The target is a putative nucleic acid-binding protein from Bacillales.

Target sequence: MSSSHKFVIDTNVFIEAYNRYYSFDIAPSFWNAVLQHAENGNIISIDRVKQEINNFHKDDELSKWVNHHFAQWFESTDKVEVISTYREIITWAVQQDQYFDIAKSEFASAADSWLIAFAKTYNFTVVTHEQFHPDSKRRIFIPNVCHAFNVPYSDTFDMLRRLSIKF

Starting minibinder sequence: MSRDEDRREFKRAYREVRRASLKAFRALDREFERAVRRGKGLKELKRILAAMVGVLRIAKKLFRAIDDDFGFDEDDLED

Computed backbone of the complex, before any changes:
């Protein structure tokens, strides 16, 4: 039995798709494919990503899609097992001499930390356009944390390939 | 007091806040571990976690206030 690919999408993937790569007027099929694979259990996101999107986007096409079409696939992070994993991740981050205090605080406050905790807890692949930065001090990037916690990550294009999505 | 003396004093104060915050964070982390071992539920774990995250935000708030007034680089403050 082949394993089913399960992806959890970060905030900036939605925003960059909307603003640059797959605008609704040019590539509506991208958004429809995301909904279809969410229905099939392959794509989700989390409540904290929804909150971040809504902080940046008001009454535009992205906010409407997020709140009316994808709403049911923002999973709650209010679960004991996710909270326990999140605590492990932020405790690890605090212990890293590499990072400045402001980077640790920003990471703990952002959806990023919760996204990785969710992915670790339930064996999802994190979808992000962030890159691995081994010497970063001012920011804790998703790939750096995923590496430390053995959480797989990919970008949007790799996700589309692994789900066999074509436009 | 000169601007250089003010900057040195704020550096020392920032380091004191940072040290106290890390001690509080570690104490809360131990409290979280104890709560898990005792089988405490979601509400109690969320309470402790919120306190842990809140302690991390103290340094961020102080850094922003200092940066606005004194233009510190984070390297200057992380000794």
């Amino acid at each position: 039995m082949s394993s089913s690919h399960k992806f959890v999408i970060d905030t900036n993937v939605f925003i960059e798709a909307y603003n640059r790569y797959y605008s609704f007027d040019i590539a509506p099929s991208f958004w429809n494919a995301v909904l279809q694979h969410a229905e099939n259990g392959n794509i989700i996101s989390i409540d904290r990503v929804k909150q971040e999107i809504n902080n940046f986007h008001k009454d535009d096409e992205l906010s409407k899609w997020v709140n009316h079409h994808f709403a049911q696939w923002f999973e709650s992070t209010d679960k004991v097992e996710v909270i326990s994993t999140y605590r492990e991740i932020i405790t690890w981050a605090v212990q890293q001499d590499q990072y400045f205090d402001i980077a640790k605080s920003e990471f703990a406050s952002a959806a990023d930390s919760w996204l990785i905790a969710f992915a670790k807890t339930y064996n999802f692949t994190v979808v992000t356009h962030e890159q691995f930065h081994p010497d970063s001090k001012r920011r804790i990037f998703i790939p750096n944390v995923c590496h430390a916690f053995n959480v797989p990550y990919s970008d949007t294009f790799d996700m589309l390939r692994r789900l066999s999505i074509k436009f | 007091m000169s601007r250089d003396e003010d900057r040195r004093e704020f550096k020392r104060a920032y380091r004191e806040v940072r040290r106290a915050s890390l001690k509080a964070f570690r104490a809360l982390d131990r409290e979280f571990e104890r709560a898990v071992r005792r089988g405490k539920g979601l509400k109690e774990l969320k309470r402790i976690l919120a306190a842990m995250v809140g302690v991390l935000r103290i340094a961020k708030k102080l850094f922003r206030a200092i940066d606005d007034d004194f233009g510190f680089d984070e390297d200057d403050l992380e000794d």

All structures and binding changes described here are computed predictions, not measurements.

The first trial makes two swaps, R18H and L49V, which are predicted to strengthen the interaction relative to the starting design. On the binder's first helix, His18 hydrogen-bonds to the target's Asp101, where Arg18 formed a salt bridge but also sat near the like-charged target Lys104. On the second helix, the smaller Val49 keeps the target's Ile83 and Tyr86 but lets go of Arg87 and Trp114. Less repulsion may help, as may new packing between binder Met52 and target Ile90, though neither swap can be credited alone. This design becomes the parent sequence, the base for further swaps.

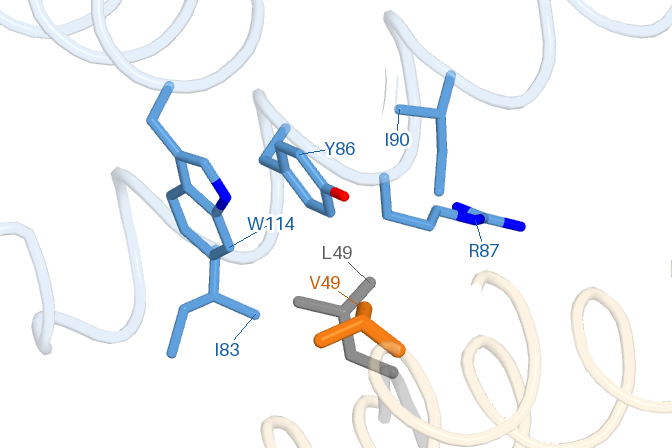
L49V, with the old side chain in gray, the new one in orange, and target Ile83, Tyr86, Arg87, Ile90 and Trp114 in blue. Here and below, any dashes link polar atoms that lie close in one sampled model; a bond that most other predictions lack is treated as absent in the text.

With F25I, F32L and R57T, the modelled complex is likely looser than with the parent sequence. On the first helix, Ile25 keeps the target's Val94 but loses Ile90 and Thr91, while Leu32 no longer reaches target Ser84. Thr57 gives up a hydrogen bond to target Ser109. Thinner coverage of the target helix is a plausible cause, and the swaps are dropped.

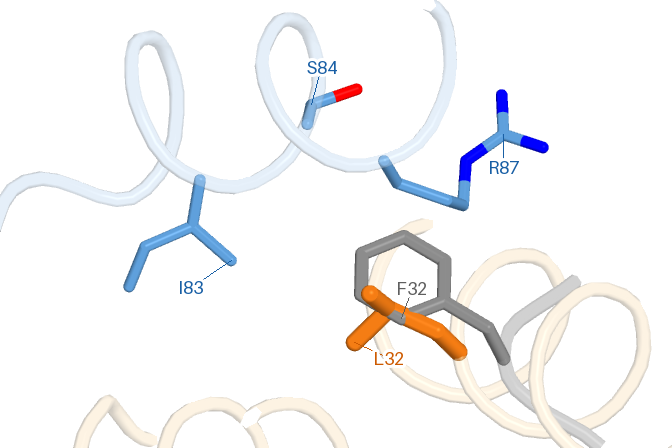
F32L beside target Ile83, Ser84 and Arg87.

The L42A, D67M and D73S variant is predicted to perform better than the parent sequence. Leu42, on the second helix, lay against the target's Asp78, Lys79, Val80 and Ile83, and alanine retains only Lys79. Met67 trades a salt bridge with target Arg138 for a graze against Ile102, and binder loop position 73 stays peripheral. These losses don't explain the gain, although binder Val49 now reaches target Arg87 and Trp114, suggesting that the helix seats differently. All three swaps join the parent sequence.

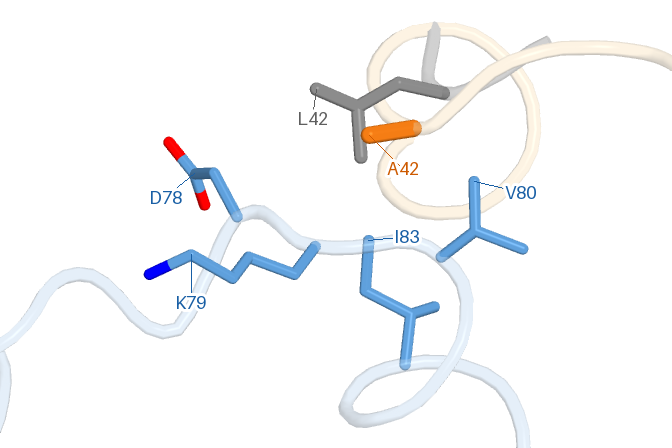
L42A beside target Asp78, Lys79, Val80 and Ile83.

Relative to this new parent sequence, F32I and L56I make the predicted interaction weaker. Ile32 holds on to the target's Arg87 but loses Ile83 and Ser84. On the second helix, Ile56 still rests on target Val94 and Ser105, but the backbone hydrogen bond to Ser105 disappears. Isoleucine branches close to the backbone and may fit one or both helical sites less comfortably. Neither swap is kept.

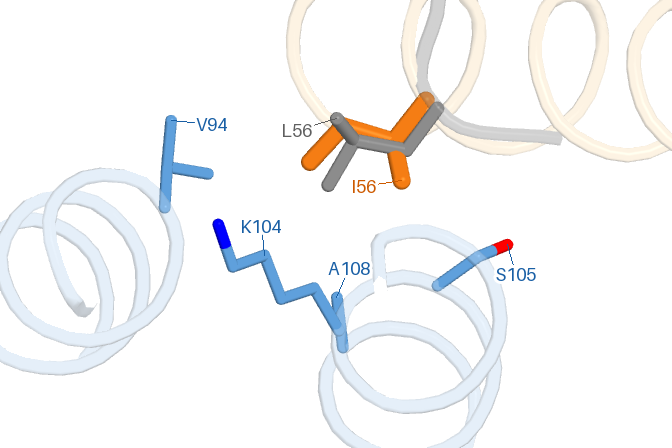
L56I among target Val94, Lys104, Ser105 and Ala108.

A binder bearing F32N and F63L is expected to form a far looser complex. Asn32 touches only Arg87 on the target, and Leu63 has no lasting contact where Phe63 lay against target Asp101 and Ile102. Removing aromatic packing at two distant parts of the interface at once may explain the size of the drop. The parent sequence stands.

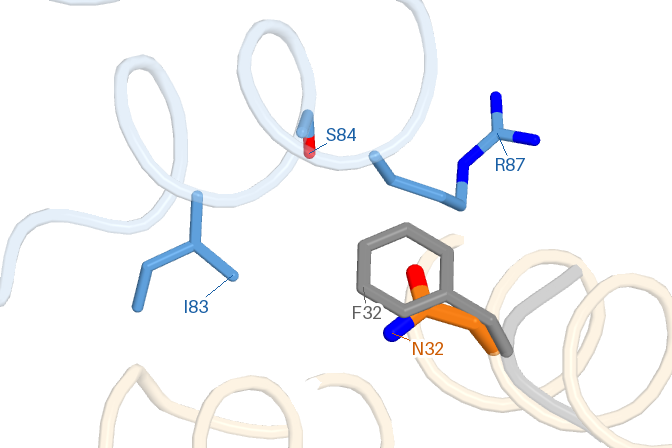
F32N next to target Ile83, Ser84 and Arg87.

The next trial combines E16A, M67N and F72M, and in the model it performs on par with the parent sequence. Binder positions 16 and 72 have no stable hold on the target before or after, and Asn67 loses only a glancing touch on target Ile102. These sites probably contribute little, and the swaps are left behind.

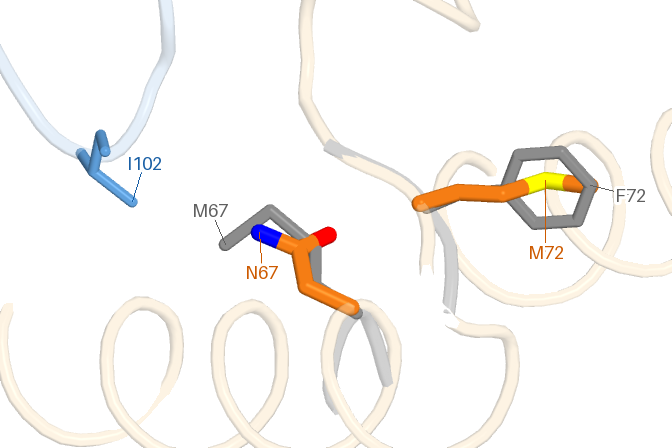
M67N and F72M, shown with target Ile102.

E33Q and V53R make the computed interaction neither stronger nor weaker. Neutral Gln33 cannot keep glutamate's salt bridge to target Arg87. Arg53 still leans on the target's Tyr86 and Ala108, but loses Ser109 and brings a positive charge near Arg48. Both changes look costly, so the contacts don't account for the tie. The parent sequence is unchanged.

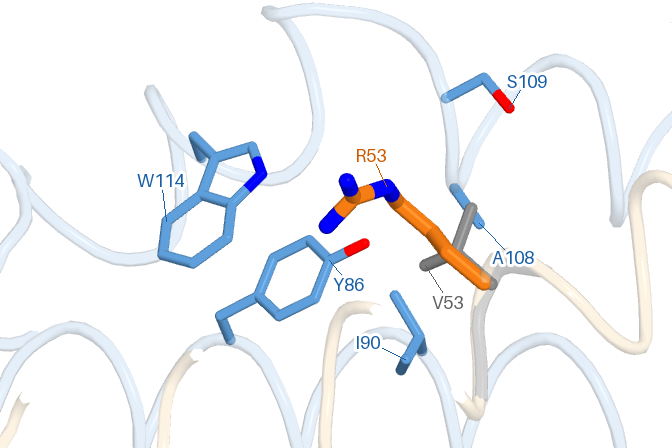
V53R among target Tyr86, Ile90, Ala108, Ser109 and Trp114.

With E33Y and R64Y, the predicted complex is likely no different from that of the parent sequence. The swaps remove salt bridges to the target's Arg87 and Glu106, respectively. In possible compensation, the Tyr64 ring settles against target Ile102, and binder Lys60 takes over the pairing with Glu106. Neither tyrosine is carried forward.

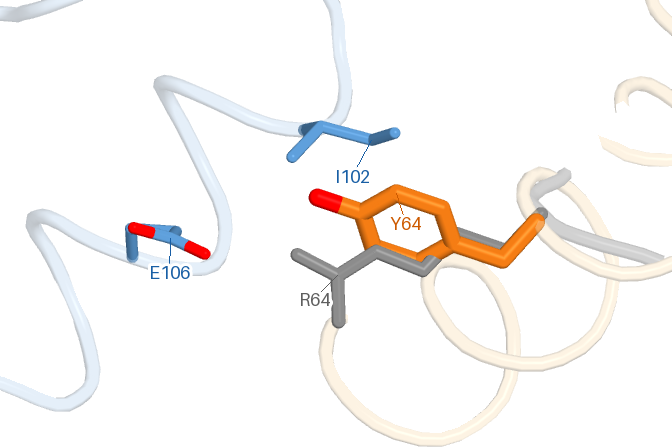
R64Y near target Ile102 and Glu106.

The K46Y, K60E and E78S variant is predicted to match the parent sequence. Tyr46 exchanges a salt bridge with target Asp78 for packing against Trp114, and removes a positive charge near target Arg48. Glu60 keeps lysine's packing and adds a hydrogen bond to target Ser105, but sits near the negative Glu106. In the binder's tail, Ser78 loses a salt bridge to target Lys137. Gains and losses may cancel, and the swaps are set aside.

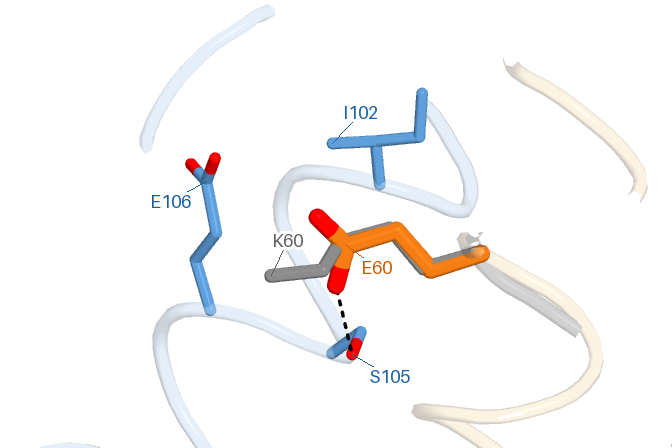
K60E beside target Ile102, Ser105 and Glu106.

Together, L22M, F32H and F63Q make the modelled interaction much weaker. Met22 only brushes target Val94, as leucine did. His32 keeps the target's Ser84 and Arg87 but loses Ile83, while Gln63 contacts target Ile102 and hydrogen-bonds to its backbone. Once again a large drop accompanies the replacement of both Phe32 and Phe63, suggesting that a new polar contact cannot make up for the pair. The parent sequence stays.

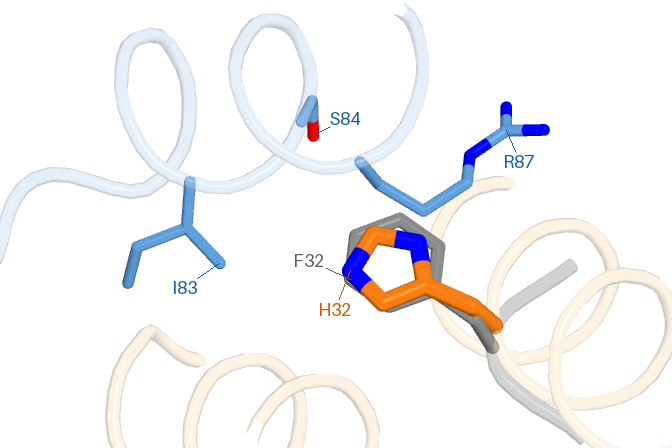
F32H alongside target Ile83, Ser84 and Arg87.

The complex bearing H18R, E33D and E78D is expected to be about as tight as with the parent sequence. Arg18 regains its salt bridge to target Asp101, and Asp33 preserves the one to target Arg87, while the binder's shortened Asp78 loses target Lys137. Position 18 seems able to serve Asp101 with either histidine or arginine, though the accompanying swaps blur the comparison. None is adopted.

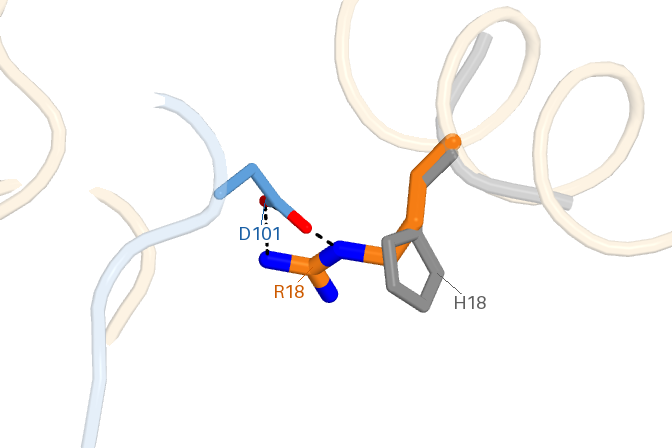
H18R next to target Asp101.

In the model, the K40L and L45Y variant performs as well as the parent sequence. Leu40, in the loop between the binder's helices, loses a faint contact with target Val80. The larger Tyr45 keeps leucine's contact with Val80 and extends to target Ile83. There appears to be room for a ring here, but without a net benefit the pair is not kept.

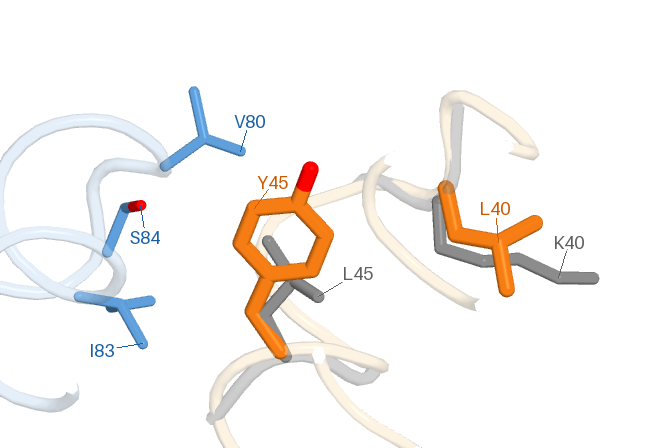
L45Y and K40L, with target Val80, Ile83 and Ser84.

F32A and R57Q leave the predicted strength of the interaction about the same. Gln57 maintains the hydrogen bond to target Ser109. Ala32 loses the target's Ile83 and Ser84, but binder Leu45 shifts onto Ile83 and binder Ala42 picks up target Val80. A very small residue may let its neighbors fill in. Phe32 therefore looks replaceable, and the earlier drops could owe much to the swaps that accompanied its loss. The parent sequence is retained.

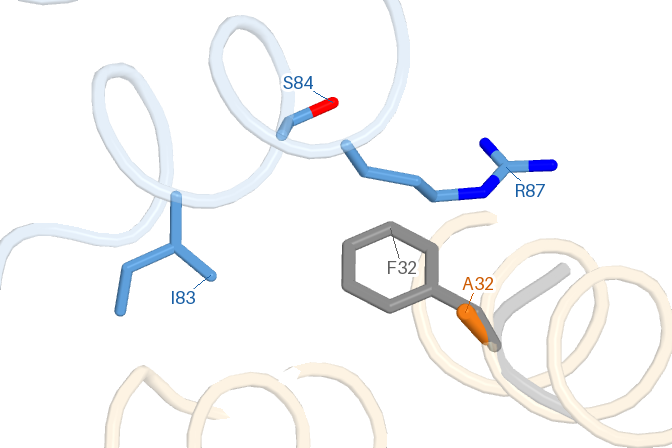
F32A facing target Ile83, Ser84 and Arg87.

With L56K, E74I and E78D, the computed complex is likely looser. The two tail swaps keep their target partners, Phe100 and Ile102 for position 74 and Lys137 for position 78. Lys56 preserves leucine's contacts and even adds a salt bridge to target Asp101, although binder Tyr14 loses its hydrogen bond there. One possible explanation is that a charge beside the target's hydrophobic Val94 costs more in lost hydration than the bridge repays. The swaps are discarded.

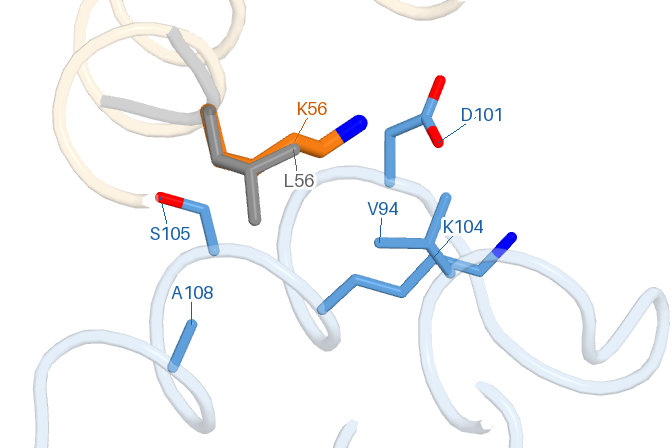
L56K among target Val94, Asp101, Lys104, Ser105 and Ala108.

The V36A, R57K and R64L variant is predicted to perform on par with the parent sequence. Binder position 36 makes no steady contact either way, and Lys57 loses the hydrogen bond to target Ser109. Leu64 behaves much as tyrosine did, resting on target Ile102 while binder Lys60 pairs with target Glu106. That handover may again cushion the change, and the parent sequence stays as it is.

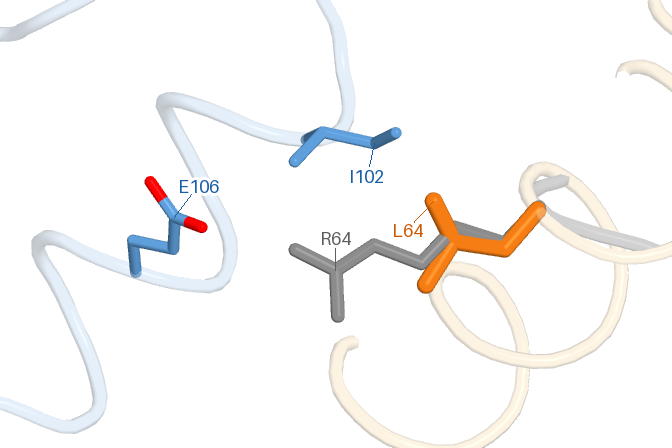
R64L beside target Ile102 and Glu106.

Relative to the parent sequence, E33Q and R64E make modelled binding neither stronger nor weaker. Gln33 loses the salt bridge to target Arg87, and Glu64 merely skims target Ile102, leaving target Glu106 to binder Lys60 once more. With even a charge reversal tolerated, the salt bridges from positions 33 and 64 look dispensable. These swaps are not taken up.

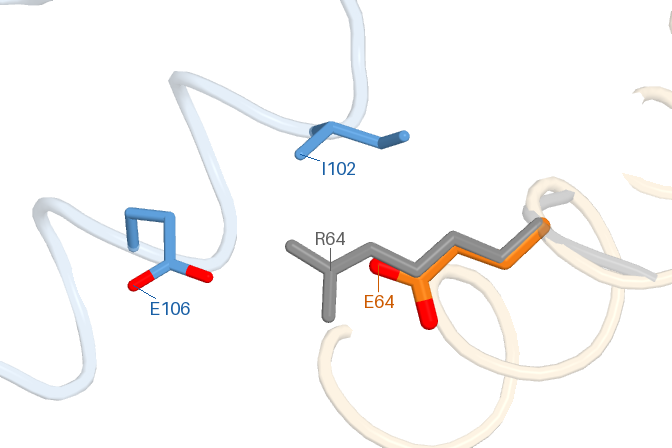
R64E shown with target Ile102 and Glu106.

A binder carrying L22K, L45E and K60L is predicted to form a looser complex than the parent sequence does. Lys22 loses a slight touch on target Val94, and Glu45 puts a charge against the target's hydrophobic Val80 and Ile83. Leu60 keeps target Ile102 and Ser105, but binder Phe63 and Glu74 both come away from Ile102. Either the charge at 45 or this lost packing could be responsible, and the swaps are dropped.

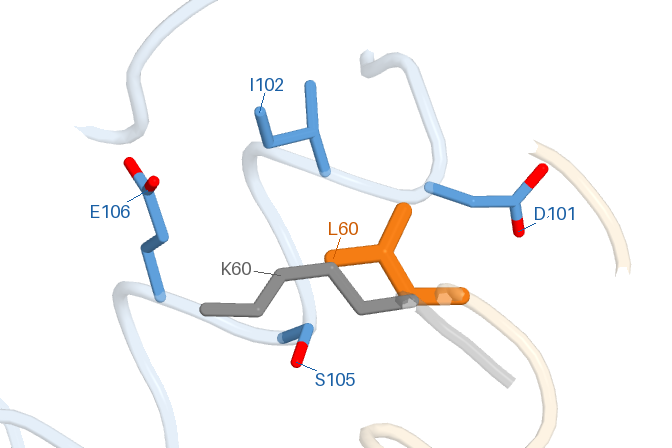
K60L among target Asp101, Ile102, Ser105 and Glu106.

The best design overall comes from the third trial. It carries R18H, L42A, L49V, D67M and D73S, and is predicted, with a confidently modelled interface, to bind far better than the start.

Final sequence: MSRDEDRREFKRAYREVHRASLKAFRALDREFERAVRRGKGAKELKRIVAAMVGVLRIAKKLFRAIMDDFGFSEDDLED

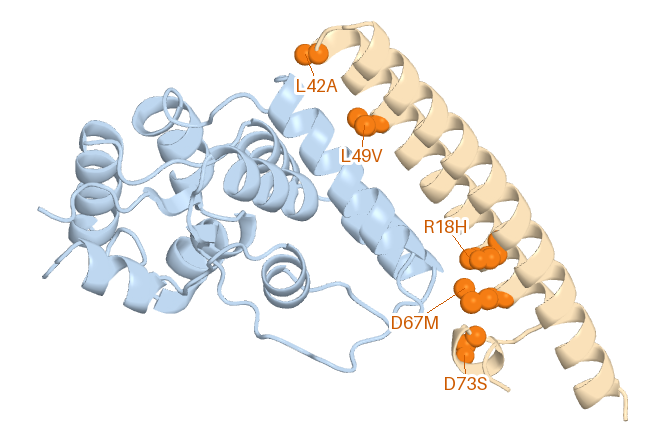
The whole final complex, with the target in pale blue, the binder in pale orange, and side chains that differ from the start as orange spheres.

For this target, the predictions favor a hydrophobic face spread across both binder helices. Phe25 and Met52 cover the target helix around Ile90, Val49 sits among the target's Ile83, Tyr86, Arg87 and Trp114, Leu56 spans target Val94 and Ser105, and Phe63 rests on target Asp101 and Ile102. Binder Phe32 covers target Ile83, Ser84 and Arg87, though alanine is tolerated there in one pairing. Small nonpolar side chains at binder positions 42 and 49 accompany the gains, without having been tested alone.

Around that face, the favored design offers hydrogen bonds from Tyr14 and His18 to target Asp101, and an acidic Asp29 to target Arg87, while binder positions 33 and 64 accept varied chemistry. The predictions argue most strongly against replacing Phe32 and Phe63 together. More tentatively, since every swap comes in company, they favor keeping the ring at 25, keeping leucine at 56, and keeping charged side chains off the target's hydrophobic patch at Val80 and Ile83.